# Designing a minibinder for a pyruvate:ferredoxin oxidoreductase core domain-containing protein

The target is a pyruvate:ferredoxin oxidoreductase core domain-containing protein from Chloroflexota, or possibly one domain of it.

Target sequence: MGIIASGSADPAVQEARDLLAKQGIKTDYLRIRSLPFDTEVEDFLKKHEQLVVLDINRDGQLNQLLTMTYPVYSEKTTSLAHLDGLPLNAKWVETHILSLVEVK

Starting binder sequence: SAFMIWMEAVRLFFEVHNRFKRLLRATKDEELKEEIREAVMEPFELFGEVHREGLWRNRELAKEVLKLLEDARKRLKELKEKNERRN

A model of the two together, with the target as the first chain:
């Protein structure tokens, strides 16, 4: 599973990945630092069978930009948008990723 | 202008993309799922290429993308009705 997030989500993602690894769930992680997307972004989309895009805004803006730029990968991509007004935390990220893995 | 055509193509792209994702989730028949994927393959490939390369300034390419997205929207509606008849 590949995780894509922006810089503000990075601490929560790093901790969530550690928690998931303790449960035997391995993840790969791409942190988006700038626009426009560089070629490493497409390579990351290609190499994973399942992707999650983590957004901290209502509209899922990072997911929208990725979808416009690389629409052919959208079937395997899930948008996780955190919108409850609270700081993003690792438990939230872990819980939502676990729900995607367990459905499979 | 090419920009105005492209802004309409962007709007339509997200409409088609949303319909595509919803219909795929609602569809159980694997053959029908492949028809759904085929309906968007070319328009999504061309839209992505035109966007990434900044080619929408070419008015003919922007128009082609818009037409392919319109055709995909119509095809997805047909496939949705077909899925409802099979269920």
């Amino acid at each position: 599973m590949g995780i894509i997030a922006s810089g503000s989500a990075d601490p929560a993602v790093q901790e969530a990945r550690d928690l998931l690894a303790k449960q035997g769930i391995k993840t790969d992680y791409l942190r988006i630092r700038s626009l426009p997307f560089d070629t490493e972004v497409e390579d990351f989309l290609k190499k994973h069978e399942q992707l999650v895009v983590l957004d901290i805004n209502r509209d899922g803006q990072l997911n929208q930009l990725l979808t416009m730029t690389y629409p052919v990968y959208s079937e395997k991509t899930t948008s996780l948008a955190h919108l409850d007004g609270l700081p993003l935390n690792a438990k939230w990220v872990e819980t939502h990723i676990l729900s995607l893995v367990e459905v499979k | 202008s090419a920009f105005m055509i492209w802004m309409e193509a962007v709007r339509l792209f997200f409409e088609v993309h949303n319909r595509f994702k919803r219909l795929l989730r609602a569809t159980k028949d694997e053959e029908l799922k492949e028809e759904i994927r085929e309906a968007v393959m070319e328009p999504f490939e061309l839209f992505g290429e035109v966007h990434r390369e900044g080619l929408w300034r070419n008015r003919e390419l922007a128009k082609e993308v818009l037409k392919l997205l319109e055709d995909a929207r119509k095809r997805l509606k047909e496939l949705k009705e077909k899925n409802e008849r099979r269920n």

Every structure here, and every gain, loss or lack of change, is a computed estimate rather than a measurement.

Round 1. What does F13H do in the binder's first helix? Prediction: The edit strongly destabilizes the complex. In the starting design, Phe13 packs against the target's Thr67, Met68 and Pro71, whereas with histidine no reliable binding pose emerges. This largely nonpolar patch probably needs a hydrophobic partner, and histidine's ring is smaller and more polar. The starting design remains the current lead.

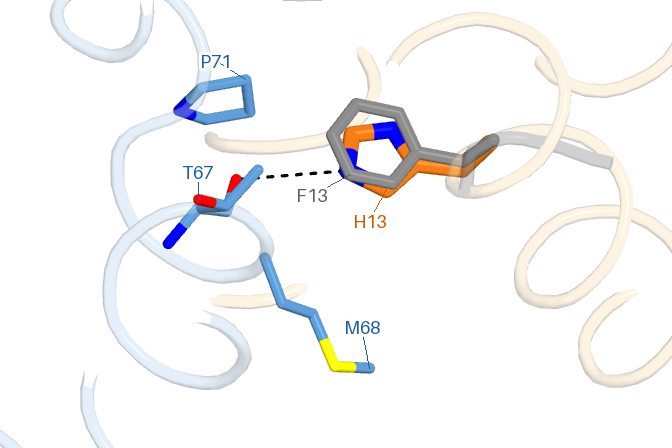
F13H beside the target's Thr67, Met68 and Pro71, with the old side chain in gray, the new one in orange and target residues in blue. Here and below, any dashes link polar atoms that lie close in one sampled model; the discussion ignores those that don't recur across predictions.

Round 2. How does the complex respond to R37F, in the binder's second helix? Prediction: The modelled interaction gets much weaker. Arg37 lies against the target's Glu75 and forms a salt bridge with it, while the variant cannot be placed with confidence. Phenylalanine offers bulk but no positive charge to pair with the carboxylate, which likely explains the loss. Arg37 stays.

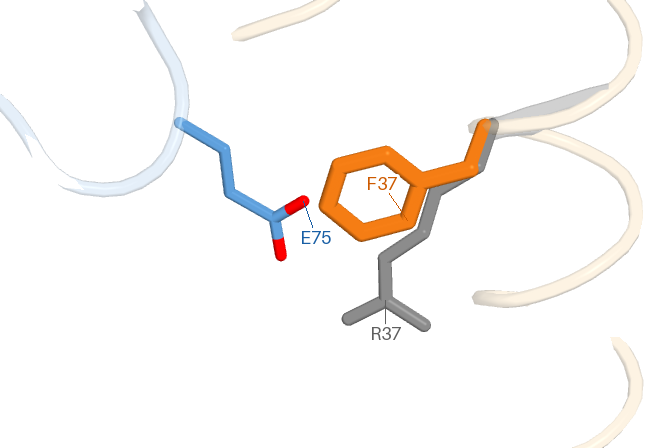
R37F near the target's Glu75, with the variant laid onto the earlier design's pose.

Round 3. What happens with V10Y, in the binder's first helix? Prediction: The edit is neutral. Val10 rests against the target's Met68, and tyrosine does the same. The position appears to have room for a larger side chain, but the ring finds no additional partner. The current lead keeps valine.

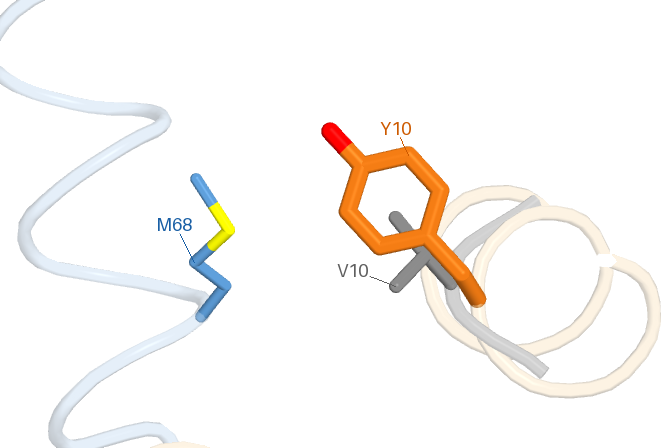
V10Y next to the target's Met68.

Round 4. What is the effect of G48Y, in the binder's second helix? Prediction: It is highly deleterious. Gly48 only grazes the target's Met68, Thr69 and Pro71, and tyrosine leaves the binder without a convincing pose. Glycine's lack of a side chain may let the helix approach the target closely, leaving no space for a large ring. The edit is dropped.

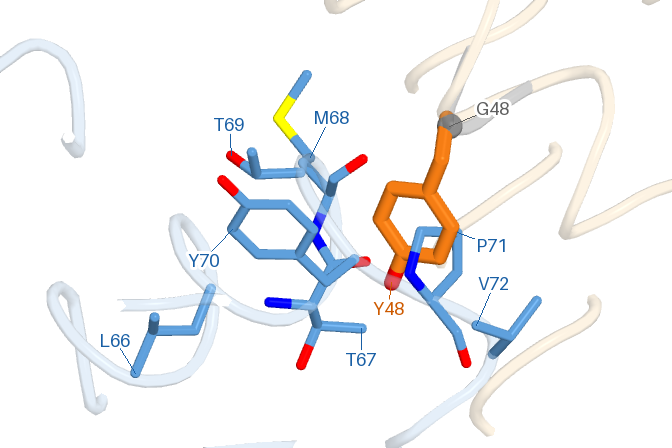
G48Y beside target residues Leu66 through Val72, with the variant laid onto the earlier design's pose.

Round 5. How does the binder fare with F20A, in its first helix? Prediction: The modelled interaction gets weaker. Phe20 just brushes the target's Ser74, and alanine makes no lasting contact with the target. So light a contact hardly explains the decline, though the ring might also support neighboring binder side chains. Phe20 is retained.

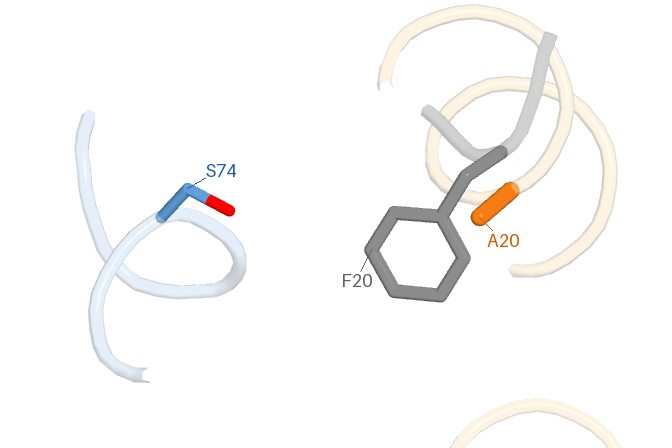
F20A near the target's Ser74.

Round 6. And what about F20L at the same binder position? Prediction: This edit destabilizes the complex. Leucine does not keep Phe20's light touch on the target's Ser74. Elsewhere, binder Lys21 loses its hydrogen bonds to the backbone of the target's Ser74 and Thr77, and binder Glu45 comes away from the target's Val72. Since both alanine and leucine fall short, the ring's size or shape seems to matter beyond hydrophobicity. The current lead is unchanged.

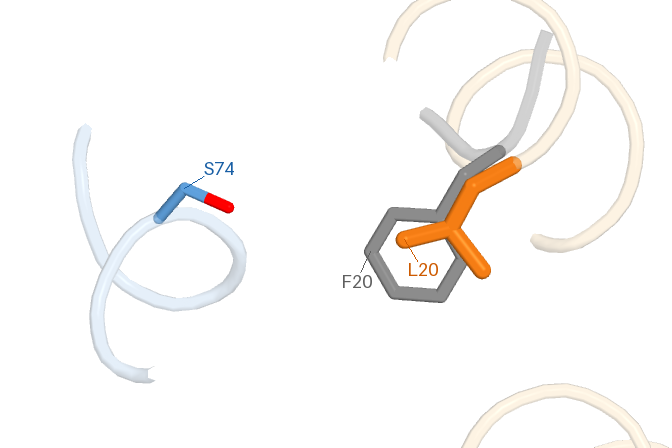
F20L near the target's Ser74.

Round 7. What follows from R37I, in the binder's second helix? Prediction: The complex is greatly destabilized. Isoleucine cannot reproduce Arg37's salt bridge to the target's Glu75, and no dependable pose is found. An aromatic and an aliphatic replacement have now fared alike, suggesting that arginine's charge and reach are what count. The edit is discarded.

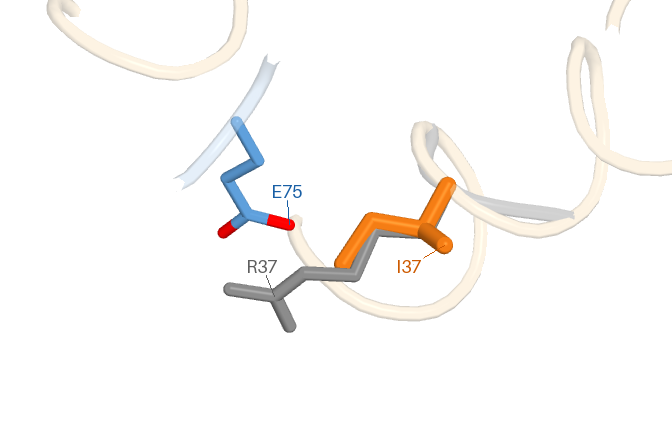
R37I near the target's Glu75, with the variant laid onto the earlier design's pose.

Round 8. How does K21T, in the binder's first helix, affect the interaction? Prediction: It becomes far weaker in the model. Lys21 packs against the target's Ser74 and hydrogen-bonds to the backbone of Ser74 and Thr77. With threonine, the binder's placement is uncertain. Threonine can donate a hydrogen bond, but it is probably too short to reach the backbone oxygens available to lysine's long, flexible arm. Lys21 stays.

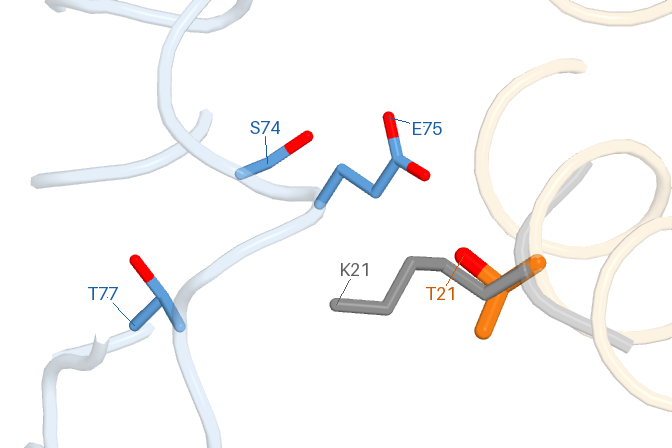
K21T with the target's Ser74, Glu75 and Thr77.

Round 9. What comes of F44E, in the binder's second helix? Prediction: The edit is severely deleterious. Phe44 sits against the target's Pro71, while the glutamate variant has no trustworthy pose. Aromatic faces pack well on proline rings, whereas a carboxylate would give up water there without gaining a charged partner. That mismatch is a plausible cause, and the edit is set aside.

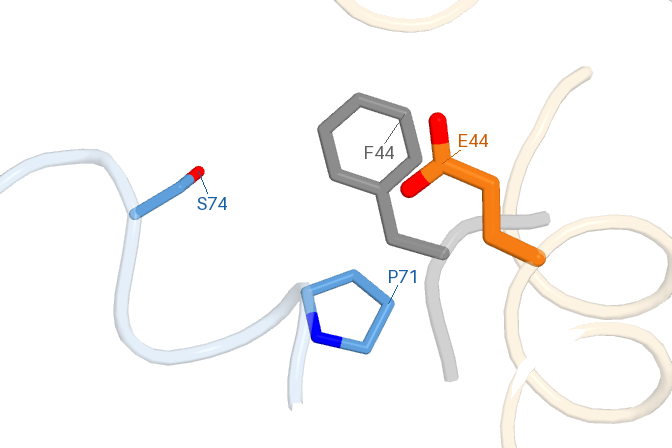
F44E beside the target's Pro71 and Ser74.

Round 10. Does L24F, in the binder's first helix, change the picture? Prediction: The modelled interaction weakens. Leu24 packs against the target's Glu75, and so does phenylalanine, so the contacts do not explain the difference. A broad, rigid ring may simply fit this spot less comfortably than a compact aliphatic group. The edit is not carried forward.

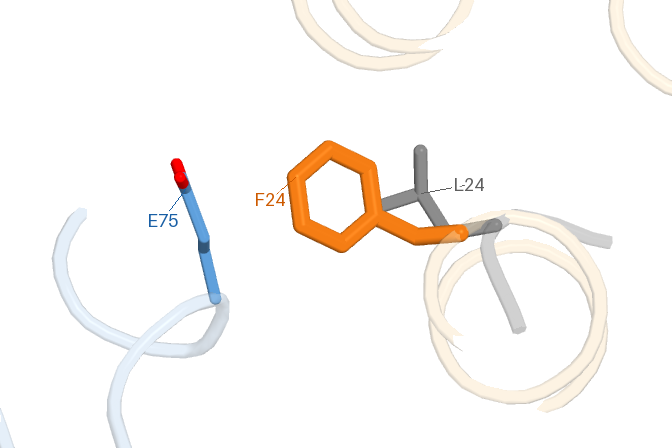
L24F next to the target's Glu75.

Round 11. What does F44I do in the binder's second helix? Prediction: It destabilizes the complex by a wide margin. Isoleucine still packs on the target's Pro71, as Phe44 does, so keeping that contact is not enough. Taken with the glutamate result, this suggests that the site wants a flat aromatic face, which a branched hydrophobic side chain cannot supply. The starting design is still the current lead.

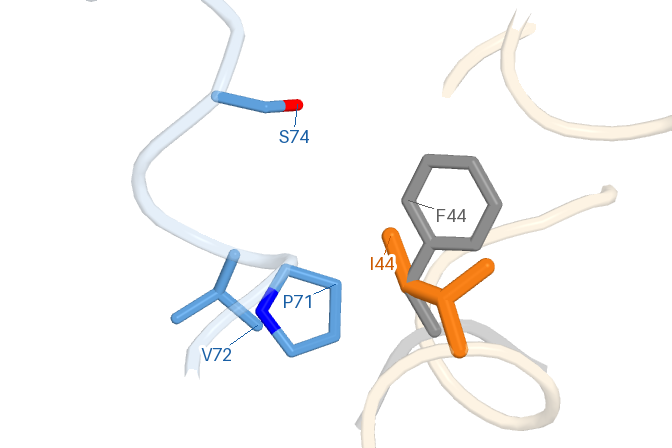
F44I with the target's Pro71, Val72 and Ser74.

Round 12. How does F44Y compare at that binder position? Prediction: The edit is beneficial. Tyrosine preserves the packing on the target's Pro71, consistent with a preference for an aromatic ring. Meanwhile, binder His17 loses its hydrogen bond to the target's Ser74, binder Lys21 loses its bond to that residue's backbone, and binder Glu45 no longer packs on the target's Val72. The added hydroxyl shows no hydrogen bond to the target, so the contacts leave the gain unexplained. The F44Y design becomes the current lead.

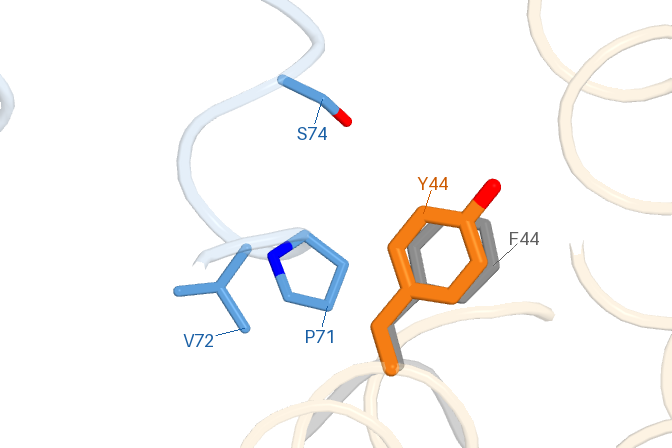
F44Y with the target's Pro71, Val72 and Ser74.

Round 13. What happens when E60K is made in the third helix of the current lead? Prediction: The modelled interaction is essentially unchanged. Neither Glu60 nor lysine makes steady contact with the target, which is probably why even a charge reversal matters so little. The current lead keeps Glu60.

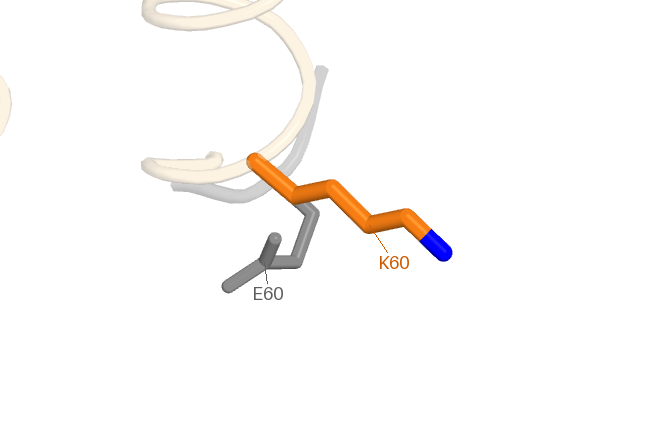
E60K, with no target residue close enough to be drawn.

Round 14. What is the result of F47E, in the binder's second helix? Prediction: The complex is sharply destabilized. Phe47 packs on the target's Met68, and with glutamate the binder finds no well-defined pose. Met68 also contacts the binder's Val10, Phe13, Phe14 and His51, so the edit likely puts a charge into a mostly hydrophobic cluster while removing part of its wall. Phe47 is kept.

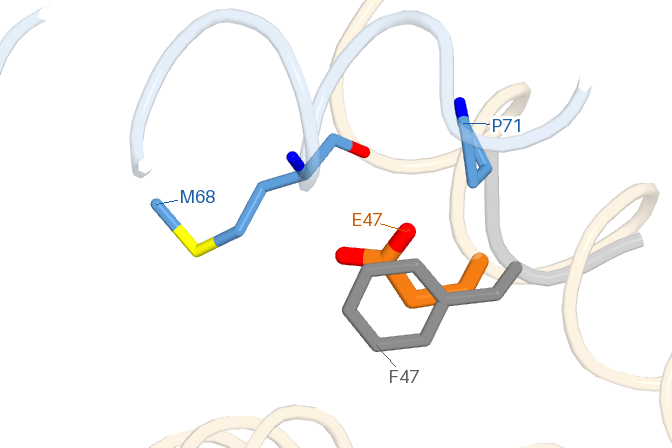
F47E beside the target's Met68 and Pro71.

Round 15. How does N18G play out in the binder's first helix? Prediction: The effect is neutral. Asn18 has no persistent contact with the target, and glycine has none either. Although glycine generally makes helices less stable, it appears to be tolerated here. With nothing gained, the current lead retains Asn18.

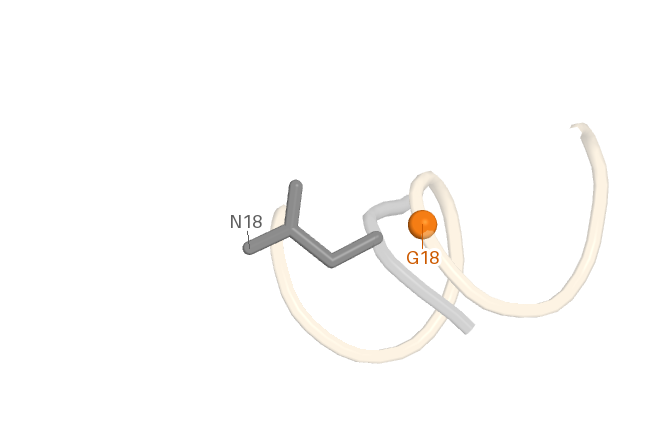
N18G, with no target residue near enough to be shown.

Round 16. What does L24I do in the binder's first helix? Prediction: It stabilizes the complex. Leu24 packs on the target's Glu75, whereas isoleucine only skims it. At the same time, binder Lys21 regains its hydrogen bond to the backbone of the target's Ser74 and adds one to the backbone of Glu75. Isoleucine's shape may let this part of the helix settle more favorably, which would also fit the poorer result with bulky phenylalanine. L24I joins F44Y in the current lead.

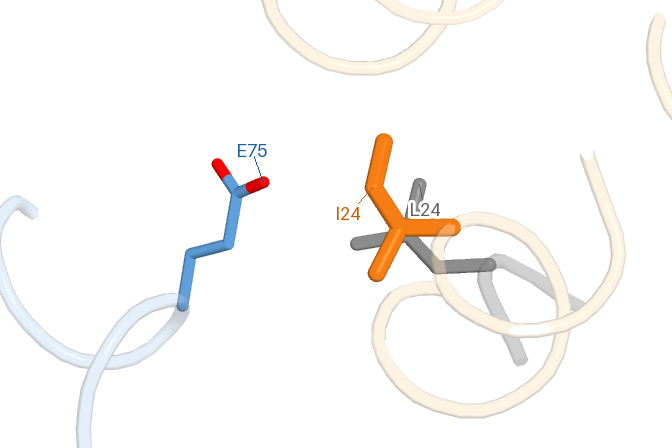
L24I next to the target's Glu75.

Round 17. What is the effect of H17N, in the binder's first helix? Prediction: The modelled interaction gets stronger. In the current lead, His17 packs on the target's Thr67, while asparagine instead hydrogen-bonds to the target's Ser74. Binder Lys21 gives up its bond to the backbone of the target's Glu75. The compact amide may be better placed than histidine's ring to pair with Ser74, enough to outweigh these losses. H17N is carried forward.

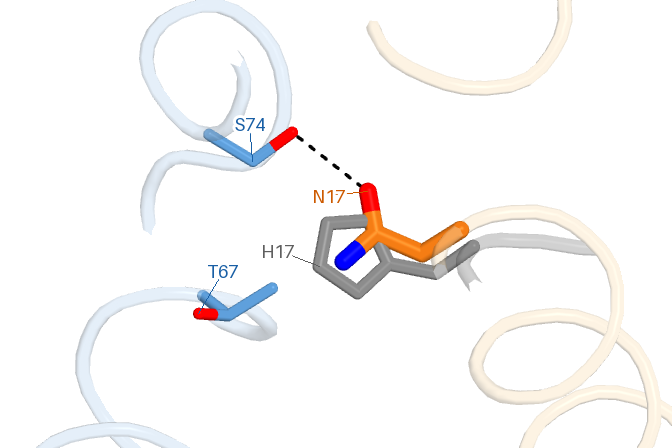
H17N with the target's Thr67 and Ser74.

The best design overall combines H17N, L24I and F44Y. Its predicted interaction is far stronger than that of the starting design, and its interface is modelled with confidence.

Final binder sequence: SAFMIWMEAVRLFFEVNNRFKRLIRATKDEELKEEIREAVMEPYELFGEVHREGLWRNRELAKEVLKLLEDARKRLKELKEKNERRN

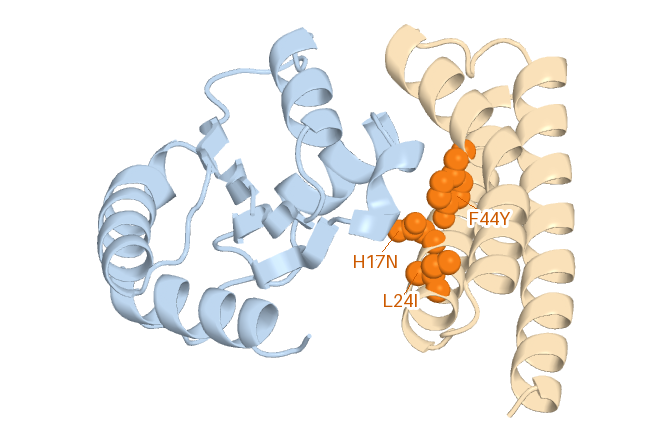
The whole final complex, with the target in pale blue, the binder in pale orange and the side chains that differ from the start as orange spheres.

What does this target want from a binder? Around the target's Met68 and Pro71, the predictions favor hydrophobic and aromatic cover. Binder Phe13 spans both residues, Phe47 packs on Met68, and Tyr44 lies against Pro71 and, in the final model, Val72. Position 44 does best with tyrosine, followed by phenylalanine. Binder Val10, Phe14 and His51 also surround Met68, and Arg52 hydrogen-bonds to the backbone of the target's Thr69, although of these only position 10 is varied.

Around the target's Ser74, Glu75 and Thr77, the predictions favor well-placed polar groups on the binder: a compact amide at 17 for Ser74, a long lysine at 21 for the backbone of Ser74 and Thr77, and arginine at 37 for the salt bridge to Glu75. Binder Phe20 and Ile24, which both pack on Glu75 in the final model, are the preferred nonpolar neighbors.

On the binder, the predictions argue against histidine at 13, a negative charge at 44 or 47, an aliphatic replacement at 20 or 44, a short side chain at 21 and a hydrophobic one at 37. They also favor keeping bulky rings out of positions 24 and 48, with glycine left in place at 48. Positions 10, 18 and 60 tolerate the edits tried but show no predicted benefit from them.